Engineer: The target is ribose 5-phosphate isomerase from Bacillota, possibly a single domain of it.
Target sequence: MSNYFNDKRGQYEKIINILCEYKGINREKLLEILKDKECKYLFFLLIKKYGCDDMKMIQQDFPSINTKNINSNFRKAREKILLNTKIRNMYFEAENVLEKIE
The binder is a nanobody, numbered straight along its chain.
Starting binder sequence: QVQLAESGGGLVQPGGSLRLSCSASGGFDEIKYTGWYRQAPGKQRELVASILEIIEVLTNYADSVKGRFTISRDNVEKRVYLEMNNLKPEDTAVYYCNAQVRTTHYWGQGTQVTVSS

Folding the sequences together gives this model.
Amino acid sequence: MSNYFNDKRGQYEKIINILCEYKGINREKLLEILKDKECKYLFFLLIKKYGCDDMKMIQQDFPSINTKNINSNFRKAREKILLNTKIRNMYFEAENVLEKIE
Amino acid sequence: QVQLAESGGGLVQPGGSLRLSCSASGGFDEIKYTGWYRQAPGKQRELVASILEIIEVLTNYADSVKGRFTISRDNVEKRVYLEMNNLKPEDTAVYYCNAQVRTTHYWGQGTQVTVSS
Repeated sequence: MSNYFNDKRGQYEKIINILCEYKGINREKLLEILKDKECKYLFFLLIKKYGCDDMKMIQQDFPSINTKNINSNFRKAREKILLNTKIRNMYFEAENVLEKIE
Repeated sequence: QVQLAESGGGLVQPGGSLRLSCSASGGFDEIKYTGWYRQAPGKQRELVASILEIIEVLTNYADSVKGRFTISRDNVEKRVYLEMNNLKPEDTAVYYCNAQVRTTHYWGQGTQVTVSS
């Protein structure tokens, strides 16, 4: 149980760091991630992909997010990644970083 | 390097069916996105159908082929298929397989589909 949550928290933090790097911001400004549509869609794709979509964990950083927001934005993001090569490239770059162990 | 090969093209009467196949020489398991494109003489290449597997299998179709074409992926046979039913003369084109591995796109040489009486 604790290893599961520790693993998911760690993955979540890596996702946040990748997105902050894409935006050129420090983690203190992480709310800006949701202001950029491409980073927002990427965020929701990545948290679903890696199972980092625990509401209590996410709400520590984004208090206004609820299950309806997550599901709605994920549905939109699925459409965008299929049709938009830029978002798809960003996703695969992020996936590559997240899956490196060394 | 991934090398793509299309097959299954040919001449068919209107209303007929064809199944196109896209195979890869190595690296098939790394392909997460595949698109079928087509190009008729004097026209721009256009996306016909695409398939993406990241969390779940997602598919998309051009409006002109919805309900008639089906894209699918077979991980045992290591092929991506385009089932084309109720073919029309307007479907006449060279059909190309496009695959994406990470941020790199690969293209096949194309297969001719001709729909004519």
How does it sit?

Analyst: It lies across a helical surface. In the binder's CDR2, Leu52, Ile54 and Leu58 cover the target's Ile81 and Leu82, with Ile54 also reaching Tyr91 and Phe92. Ile55 rests on Lys48, Lys49 and Phe74, and Glu56 forms a salt bridge with Arg78. CDR1 adds Lys32 on Phe92 and Tyr33 on Arg88. In CDR3, Gln100 hydrogen-bonds to Arg88 and Asn89, Arg102 hydrogen-bonds to Asn96, and Thr103 sits against Asn89 and Glu93. Everything here, structures and outcomes alike, is computed by modelling the complex and judging its interface; nothing is measured, and real binding is unknown. This design is the first reference.

Engineer: The first step combines Ile51Trp, Ile54Val and Ile55Glu. Ile51 has no steady target contact; Ile54 also makes a backbone hydrogen bond to the target's Lys49. Are these substitutions a predicted help, a hindrance, or neither?

Analyst: Neither, really; the reference stays. Trp51 still finds no steady contact, Val54 only grazes Ile81 and Tyr91, and Glu55 only grazes Lys49. Arg102 also loses its hydrogen bond to Asn96. The contacts thin out without a matching predicted loss, so they don't explain the result.

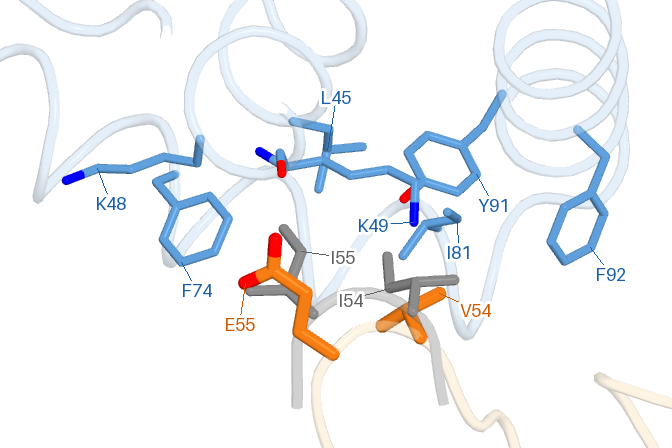
Close-up of Ile54Val and Ile55Glu, old side chains gray and new ones orange, near target residues in blue, including Lys48, Lys49, Ile81 and Tyr91. Throughout, dashed lines are the polar contacts of just the one model drawn; the text counts only contacts that most of the models share.

Engineer: Next come Tyr33Pro, Leu52Trp and Thr59Val. Tyr33 touches Arg88, Leu52 touches Ile81 and Leu82, and Thr59 lightly meets Leu82. What's the likely effect?

Analyst: Likely a large loss in predicted binding, so the reference stays. The model finds no dependable placement, leaving no new contacts to read. Proline removes Tyr33's aromatic ring, and tryptophan adds bulk at 52; either could contribute, but the step doesn't separate them.

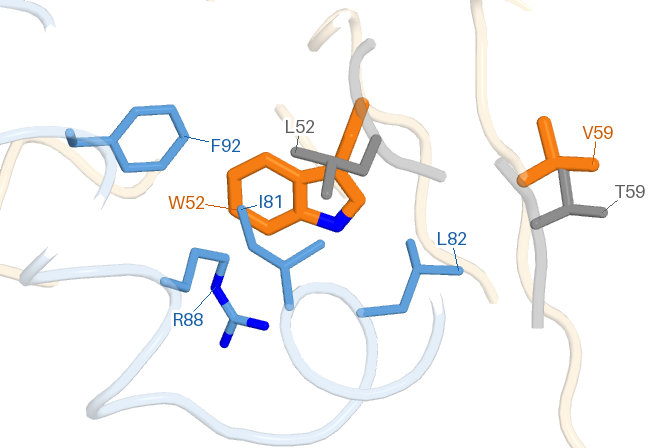
Close-up of Leu52Trp and Thr59Val with target residues Ile81, Leu82, Arg88 and Phe92.

Engineer: This step pairs Tyr33Arg, replacing the contact with Arg88, with Arg102Tyr, replacing the hydrogen bond to Asn96. Describe the predicted binding consequence.

Analyst: Decline, and a large one. The reference is kept, and the variant's pose is too uncertain to yield contacts. One plausible factor is that Arg33 would bring positive charge toward the target's positive Arg88, though Arg102Tyr may share the blame.

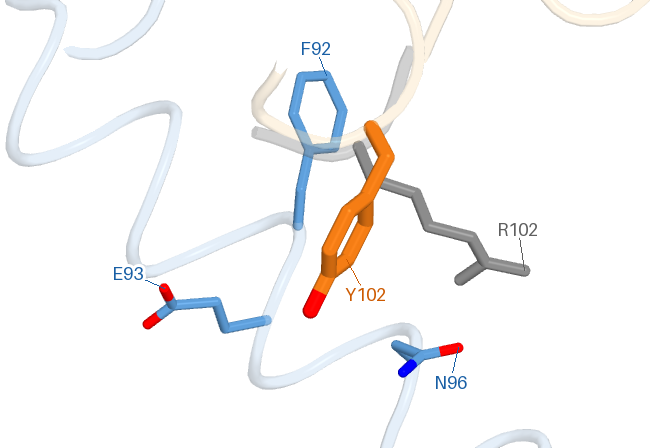
Close-up of Arg102Tyr with target residues Phe92, Glu93 and Asn96.

Engineer: Now Tyr33Gln and Ile54Glu. Tyr33 still sits on Arg88, and Ile54 on Ile81, Tyr91 and Phe92, with its backbone bonded to Lys49. Is the variant predicted to bind more tightly than the reference?

Analyst: No, far less tightly; the reference is unchanged. Again no trustworthy pose emerges. Glu54 would put a charge where the isoleucine met largely hydrophobic side chains, a likely handicap, but Tyr33Gln changes at the same time.

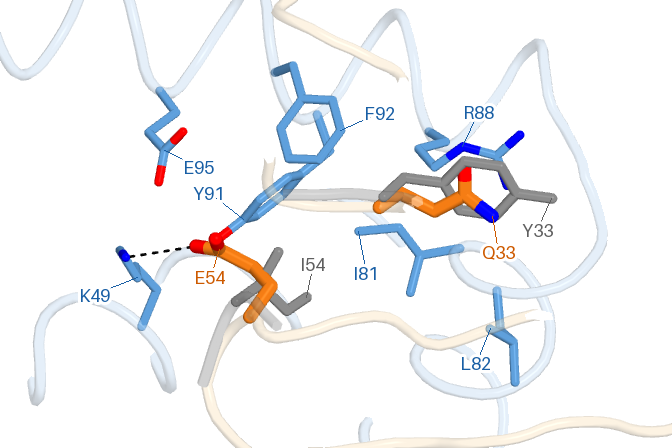
Close-up of Tyr33Gln and Ile54Glu with target residues including Lys49, Ile81, Arg88, Tyr91 and Phe92.

Engineer: Consider Glu56Gln, Thr59Leu and Thr103Asn. They replace the salt bridge to Arg78, a light touch on Leu82, and contacts with Asn89 and Glu93. Is predicted binding lost?

Analyst: Yes, it plainly declines, and the reference holds. Gln56 only skims Arg78, and Leu59 still meets Leu82 lightly. Asn103 gains a hydrogen bond to Glu93 but leaves Asn89. Neutral glutamine cannot keep the salt bridge, which may matter, but no single substitution is isolated.

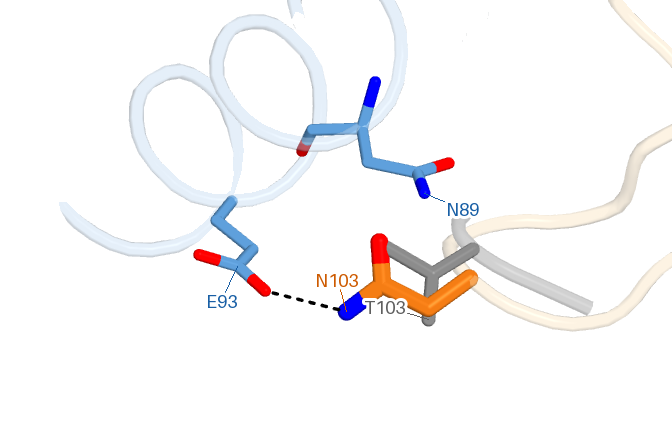
Close-up of Thr103Asn with target residues Asn89 and Glu93.

Engineer: This step joins Ile55Glu and Leu58Trp. Ile55 lies on Lys48, Lys49 and Phe74; Leu58 lies on Arg78 and Leu82. Classify the pair as affinity-enhancing, affinity-reducing or neutral, by prediction.

Analyst: Predicted affinity-enhancing, so this variant becomes the new reference. Trp58 reaches Leu45, Phe74, Arg78 and Ile81, while Glu55 has no steady contact. Tyr33 gains Leu82, and Ser50's side chain hydrogen-bonds to Leu82's backbone. In exchange, Leu52 leaves Leu82, and Ile54 leaves Ile81 and Phe92. Tryptophan's larger aromatic surface probably helps, though the pair shares the credit.

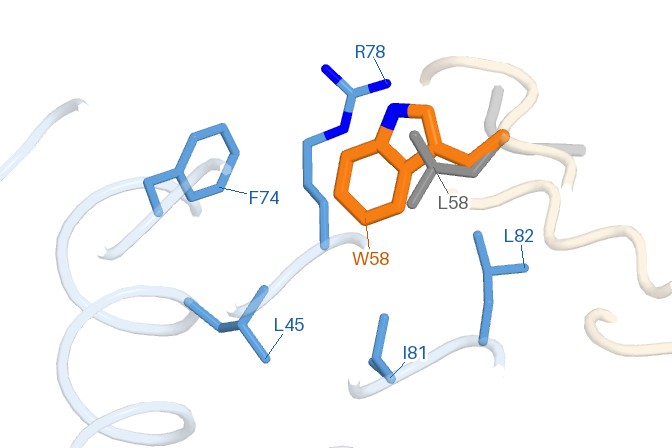
Close-up of Leu58Trp with target residues Leu45, Phe74, Arg78, Ile81 and Leu82.

Engineer: From that reference, take Tyr33Gly, Leu52Phe and Thr103Ile. Tyr33 touches Leu82 and Arg88, Leu52 touches Ile81, and Thr103 touches Asn89 and Glu93. A predicted help, a hindrance, or neither?

Analyst: A severe predicted hindrance; the reference stays. The binder can't be placed with confidence. Glycine leaves no side chain to replace the tyrosine's contacts, a likely contributor, but the other two substitutions can't be cleared.

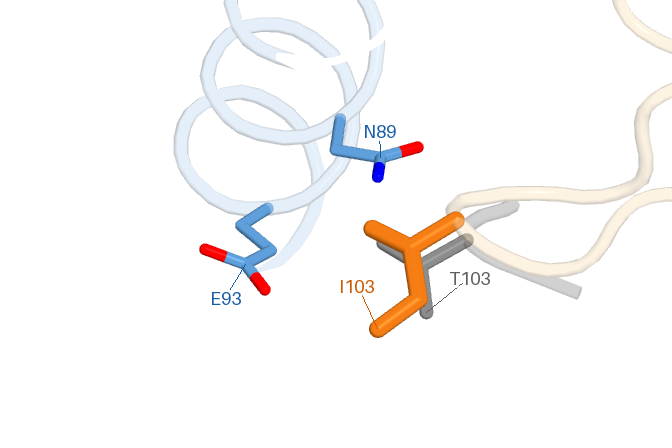
Close-up of Thr103Ile, the variant laid onto the earlier design's pose, with target residues Asn89 and Glu93.

Engineer: What's the likely effect of Lys32Asn with Tyr33Arg? Lys32 rests on Phe92, and Tyr33 on Leu82 and Arg88.

Analyst: Likely a large loss in predicted binding, with no change of reference. No reliable contacts survive for either residue. Arginine at 33 again implies like charges near Arg88, but Lys32Asn could also contribute.

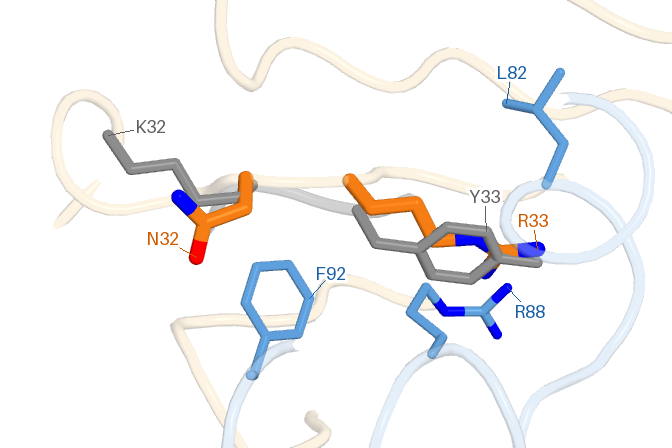
Close-up of Lys32Asn and Tyr33Arg with target residues Leu82, Arg88 and Phe92.

Engineer: Tyr33Val and Ile54Leu come together here. Tyr33 has the contacts just described, and Ile54 now touches Tyr91. A verdict on the predicted consequence?

Analyst: Decline, again large. The reference remains, and the modelled pose is unreliable. Valine is hydrophobic but smaller and lacks the aromatic ring, which may be why it can't stand in for tyrosine. Ile54Leu's share is unknown.

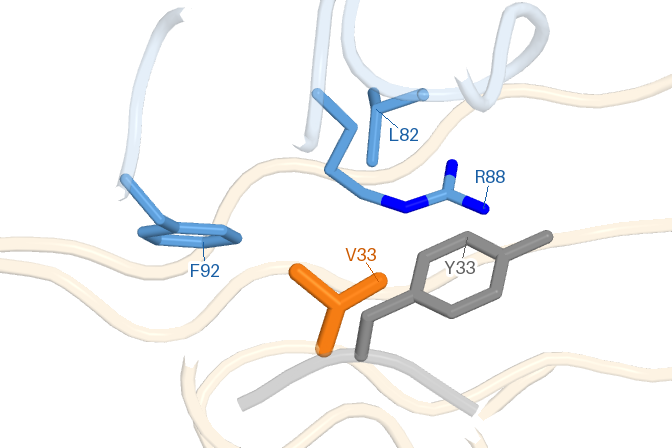
Close-up of Tyr33Val with target residues Leu82, Arg88 and Phe92.

Engineer: Next, Leu52Ile and Thr103Asp. Leu52 touches Ile81; Thr103 touches Asn89 and Glu93. Does the variant bind more tightly than the reference, by prediction?

Analyst: No, about as tightly, so the reference stays. Ile52 meets Ile81, Leu82 and Phe92, and Ile54 adds Lys49. Asp103 loses steady contact, plausibly because its negative charge is unwelcome near Glu93. The gains and losses may offset each other.

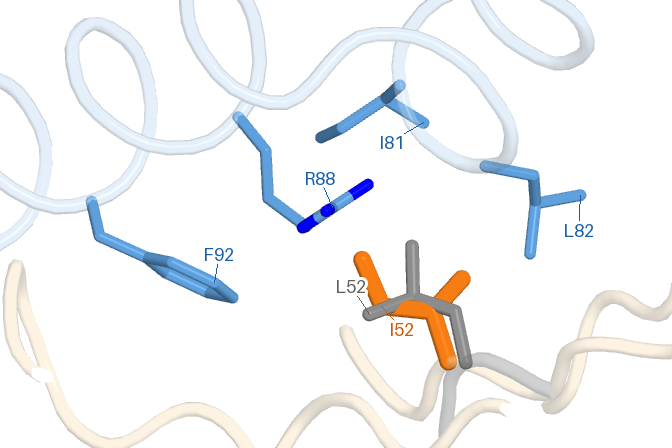
Close-up of Leu52Ile with target residues Ile81, Leu82, Arg88 and Phe92.

Engineer: Leu52Trp, Trp58Gln and Gln100Phe replace the contact with Ile81, the tryptophan's contacts with Leu45, Phe74, Arg78 and Ile81, and Gln100's hydrogen bonds to Arg88 and Asn89. Is predicted binding lost?

Analyst: Yes, it drops sharply, and the reference is retained. No believable docked arrangement appears. Phenylalanine's side chain cannot make glutamine's hydrogen bonds, one possible cause among three substitutions.

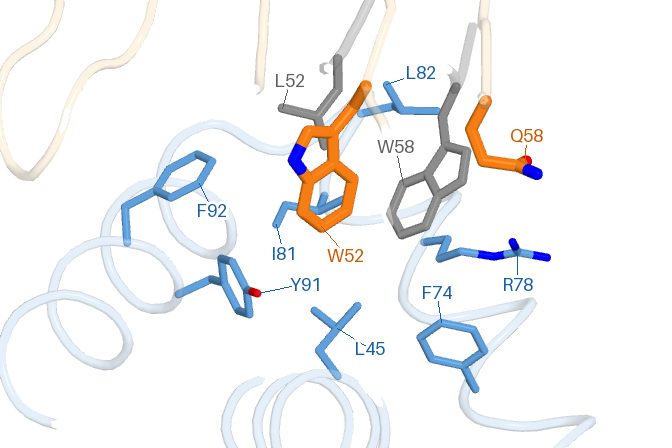
Close-up of Leu52Trp and Trp58Gln with target residues including Leu45, Phe74, Arg78 and Ile81.

Engineer: How would you classify Tyr33Val, Ile51Tyr and Arg102Ile? Tyr33 touches Leu82 and Arg88, Ile51 brushes Leu82, and Arg102 lightly meets Asn89, Phe92 and Asn96.

Analyst: Strongly affinity-reducing, by prediction; the reference stands. The pose is too poorly defined to give new contacts. Losing the aromatic ring at 33 is again a candidate, but isoleucine at 102 also removes a polar, charged group.

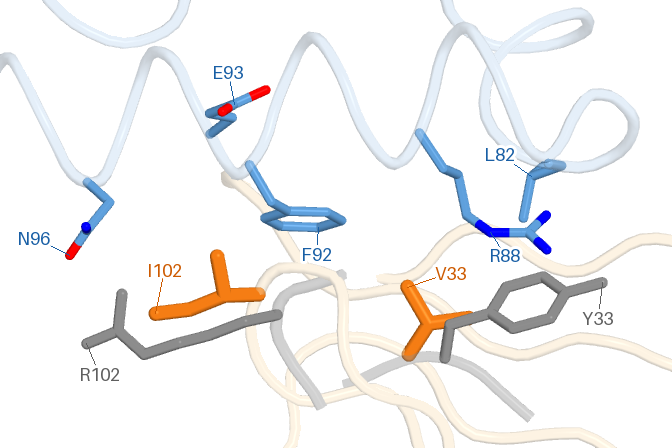
Close-up of Tyr33Val and Arg102Ile with target residues including Leu82, Arg88, Phe92 and Asn96.

Engineer: Trp58Leu returns the starting residue at 58, alongside His105Gln. Trp58 has the four contacts already named, and His105 touches Thr85. A help, a hindrance, or neither?

Analyst: Neither, as predicted, and the reference is unchanged. Leu58 meets Arg78 and Leu82, while Gln105 grazes Thr85 and Arg88. Leu52 gains Leu82, and salt bridges form from Glu55 to Lys49 and Glu56 to Arg78. Tyr33's contact with Leu82 and Ser50's hydrogen bond disappear. The new charge pairs may compensate for the smaller side chain.

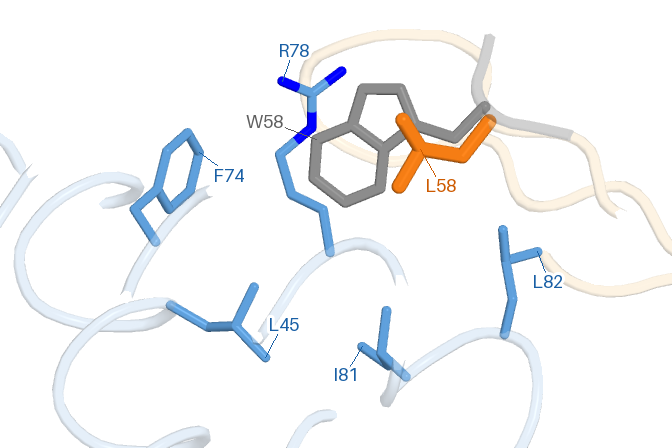
Close-up of Trp58Leu with target residues Leu45, Phe74, Arg78, Ile81 and Leu82.

Engineer: What's the likely effect of Ile51Glu plus Thr59Val, both at positions that only brush Leu82?

Analyst: Likely no real change in predicted binding; the reference stays. Both new residues still brush Leu82. Leu52 gains Leu82 and Phe92, Ile54 gains Lys49, and Tyr33 leaves Leu82. Such slight contacts probably leave room for different side chains.

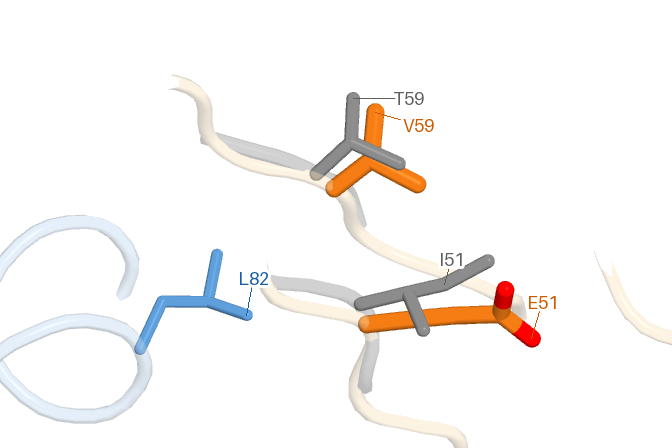
Close-up of Ile51Glu and Thr59Val with target residue Leu82.

Engineer: Now Leu52Val, Ile54Val and His105Gln. The old residues touch Ile81, Tyr91 and Thr85 respectively. A verdict on the predicted consequence?

Analyst: Improvement; this becomes the new reference. Val52 meets Ile81 and Leu82. Val54 touches Lys49 and Tyr91 and regains the backbone hydrogen bond to Lys49. Gln105 only grazes Thr85 and Arg88. Nearby, Glu55 and Trp58 gain Lys48, Trp58 leaves Phe74, and Tyr33 exchanges Leu82 for Phe92. Smaller hydrophobic side chains may fit better here, but the credit is shared.

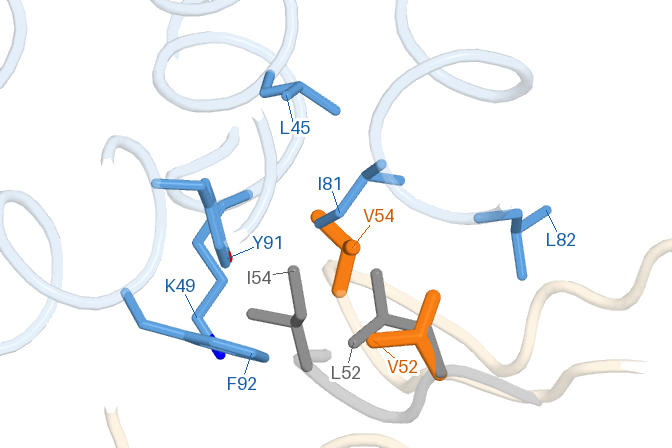
Close-up of Leu52Val and Ile54Val, the old binder laid onto the new pose, with target residues including Lys49, Ile81, Leu82 and Tyr91.

Engineer: Take Ile51Trp with Val57Glu. Ile51 brushes Leu82, and Val57 has no steady contact. Is this variant predicted to bind more tightly than the reference?

Analyst: Yes, more tightly, so it becomes the reference. Yet Trp51 still only brushes Leu82, and Glu57 still has no steady contact. The listed contacts don't explain the gain.

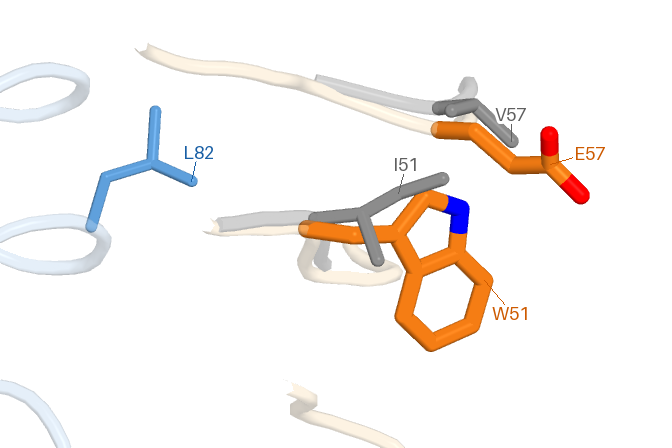
Close-up of Ile51Trp and Val57Glu with target residue Leu82.

Engineer: Which design is the overall best?

Analyst: That last variant, predicted to be far better than the start, with a confidently modelled interface. It carries Ile51Trp, Leu52Val, Ile54Val, Ile55Glu, Val57Glu, Leu58Trp and His105Gln.
Final binder sequence: QVQLAESGGGLVQPGGSLRLSCSASGGFDEIKYTGWYRQAPGKQRELVASWVEVEEEWTNYADSVKGRFTISRDNVEKRVYLEMNNLKPEDTAVYYCNAQVRTTQYWGQGTQVTVSS

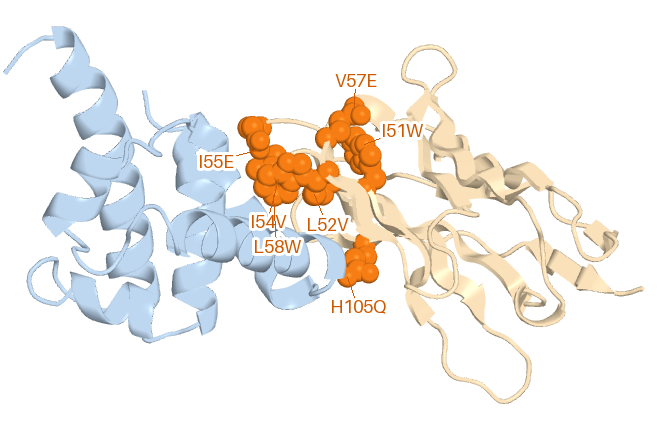
The whole final complex, target pale blue and binder pale orange, with side chains that differ from the start shown as orange spheres.

Engineer: So what does this target want from a binder?

Analyst: The predictions favor a hydrophobic CDR2 center over Ile81 and Leu82, flanked by aromatic and polar contacts. At 52, valine sits in the best design and isoleucine is tolerated; every step with tryptophan or phenylalanine there fares far worse, always alongside other substitutions. At 54, valine keeps the backbone hydrogen bond to Lys49 in the final design, while glutamate and leucine appear only in steps with large losses that also change Tyr33.

Keep Tyr33, which touches Arg88 and Phe92. Proline, arginine, glutamine, glycine and valine all accompany large predicted losses, though never alone. Tryptophan at 58 offers broad contact with Leu45, Lys48, Arg78 and Ile81, but leucine can serve in some contexts. Glutamate at 55 suits the positive Lys48 and Lys49.

In CDR3, keep Gln100 for its hydrogen bonds to Arg88 and Asn89. Thr103 is a sound default beside Asn89 and Glu93, although aspartate is tolerated in one pairing. Arg102 is best kept too, with less certainty, since losing its hydrogen bond to Asn96 costs nothing clear in the first step. Glu56 is also uncertain: its salt bridge to Arg78 is absent from the final contacts. Positions 51 and 57 can improve the prediction without clear new contacts, so treat that gain as a lead rather than a rule. Above all, avoid bulky aromatics at 52, and avoid placing positive charge at 33 near Arg88.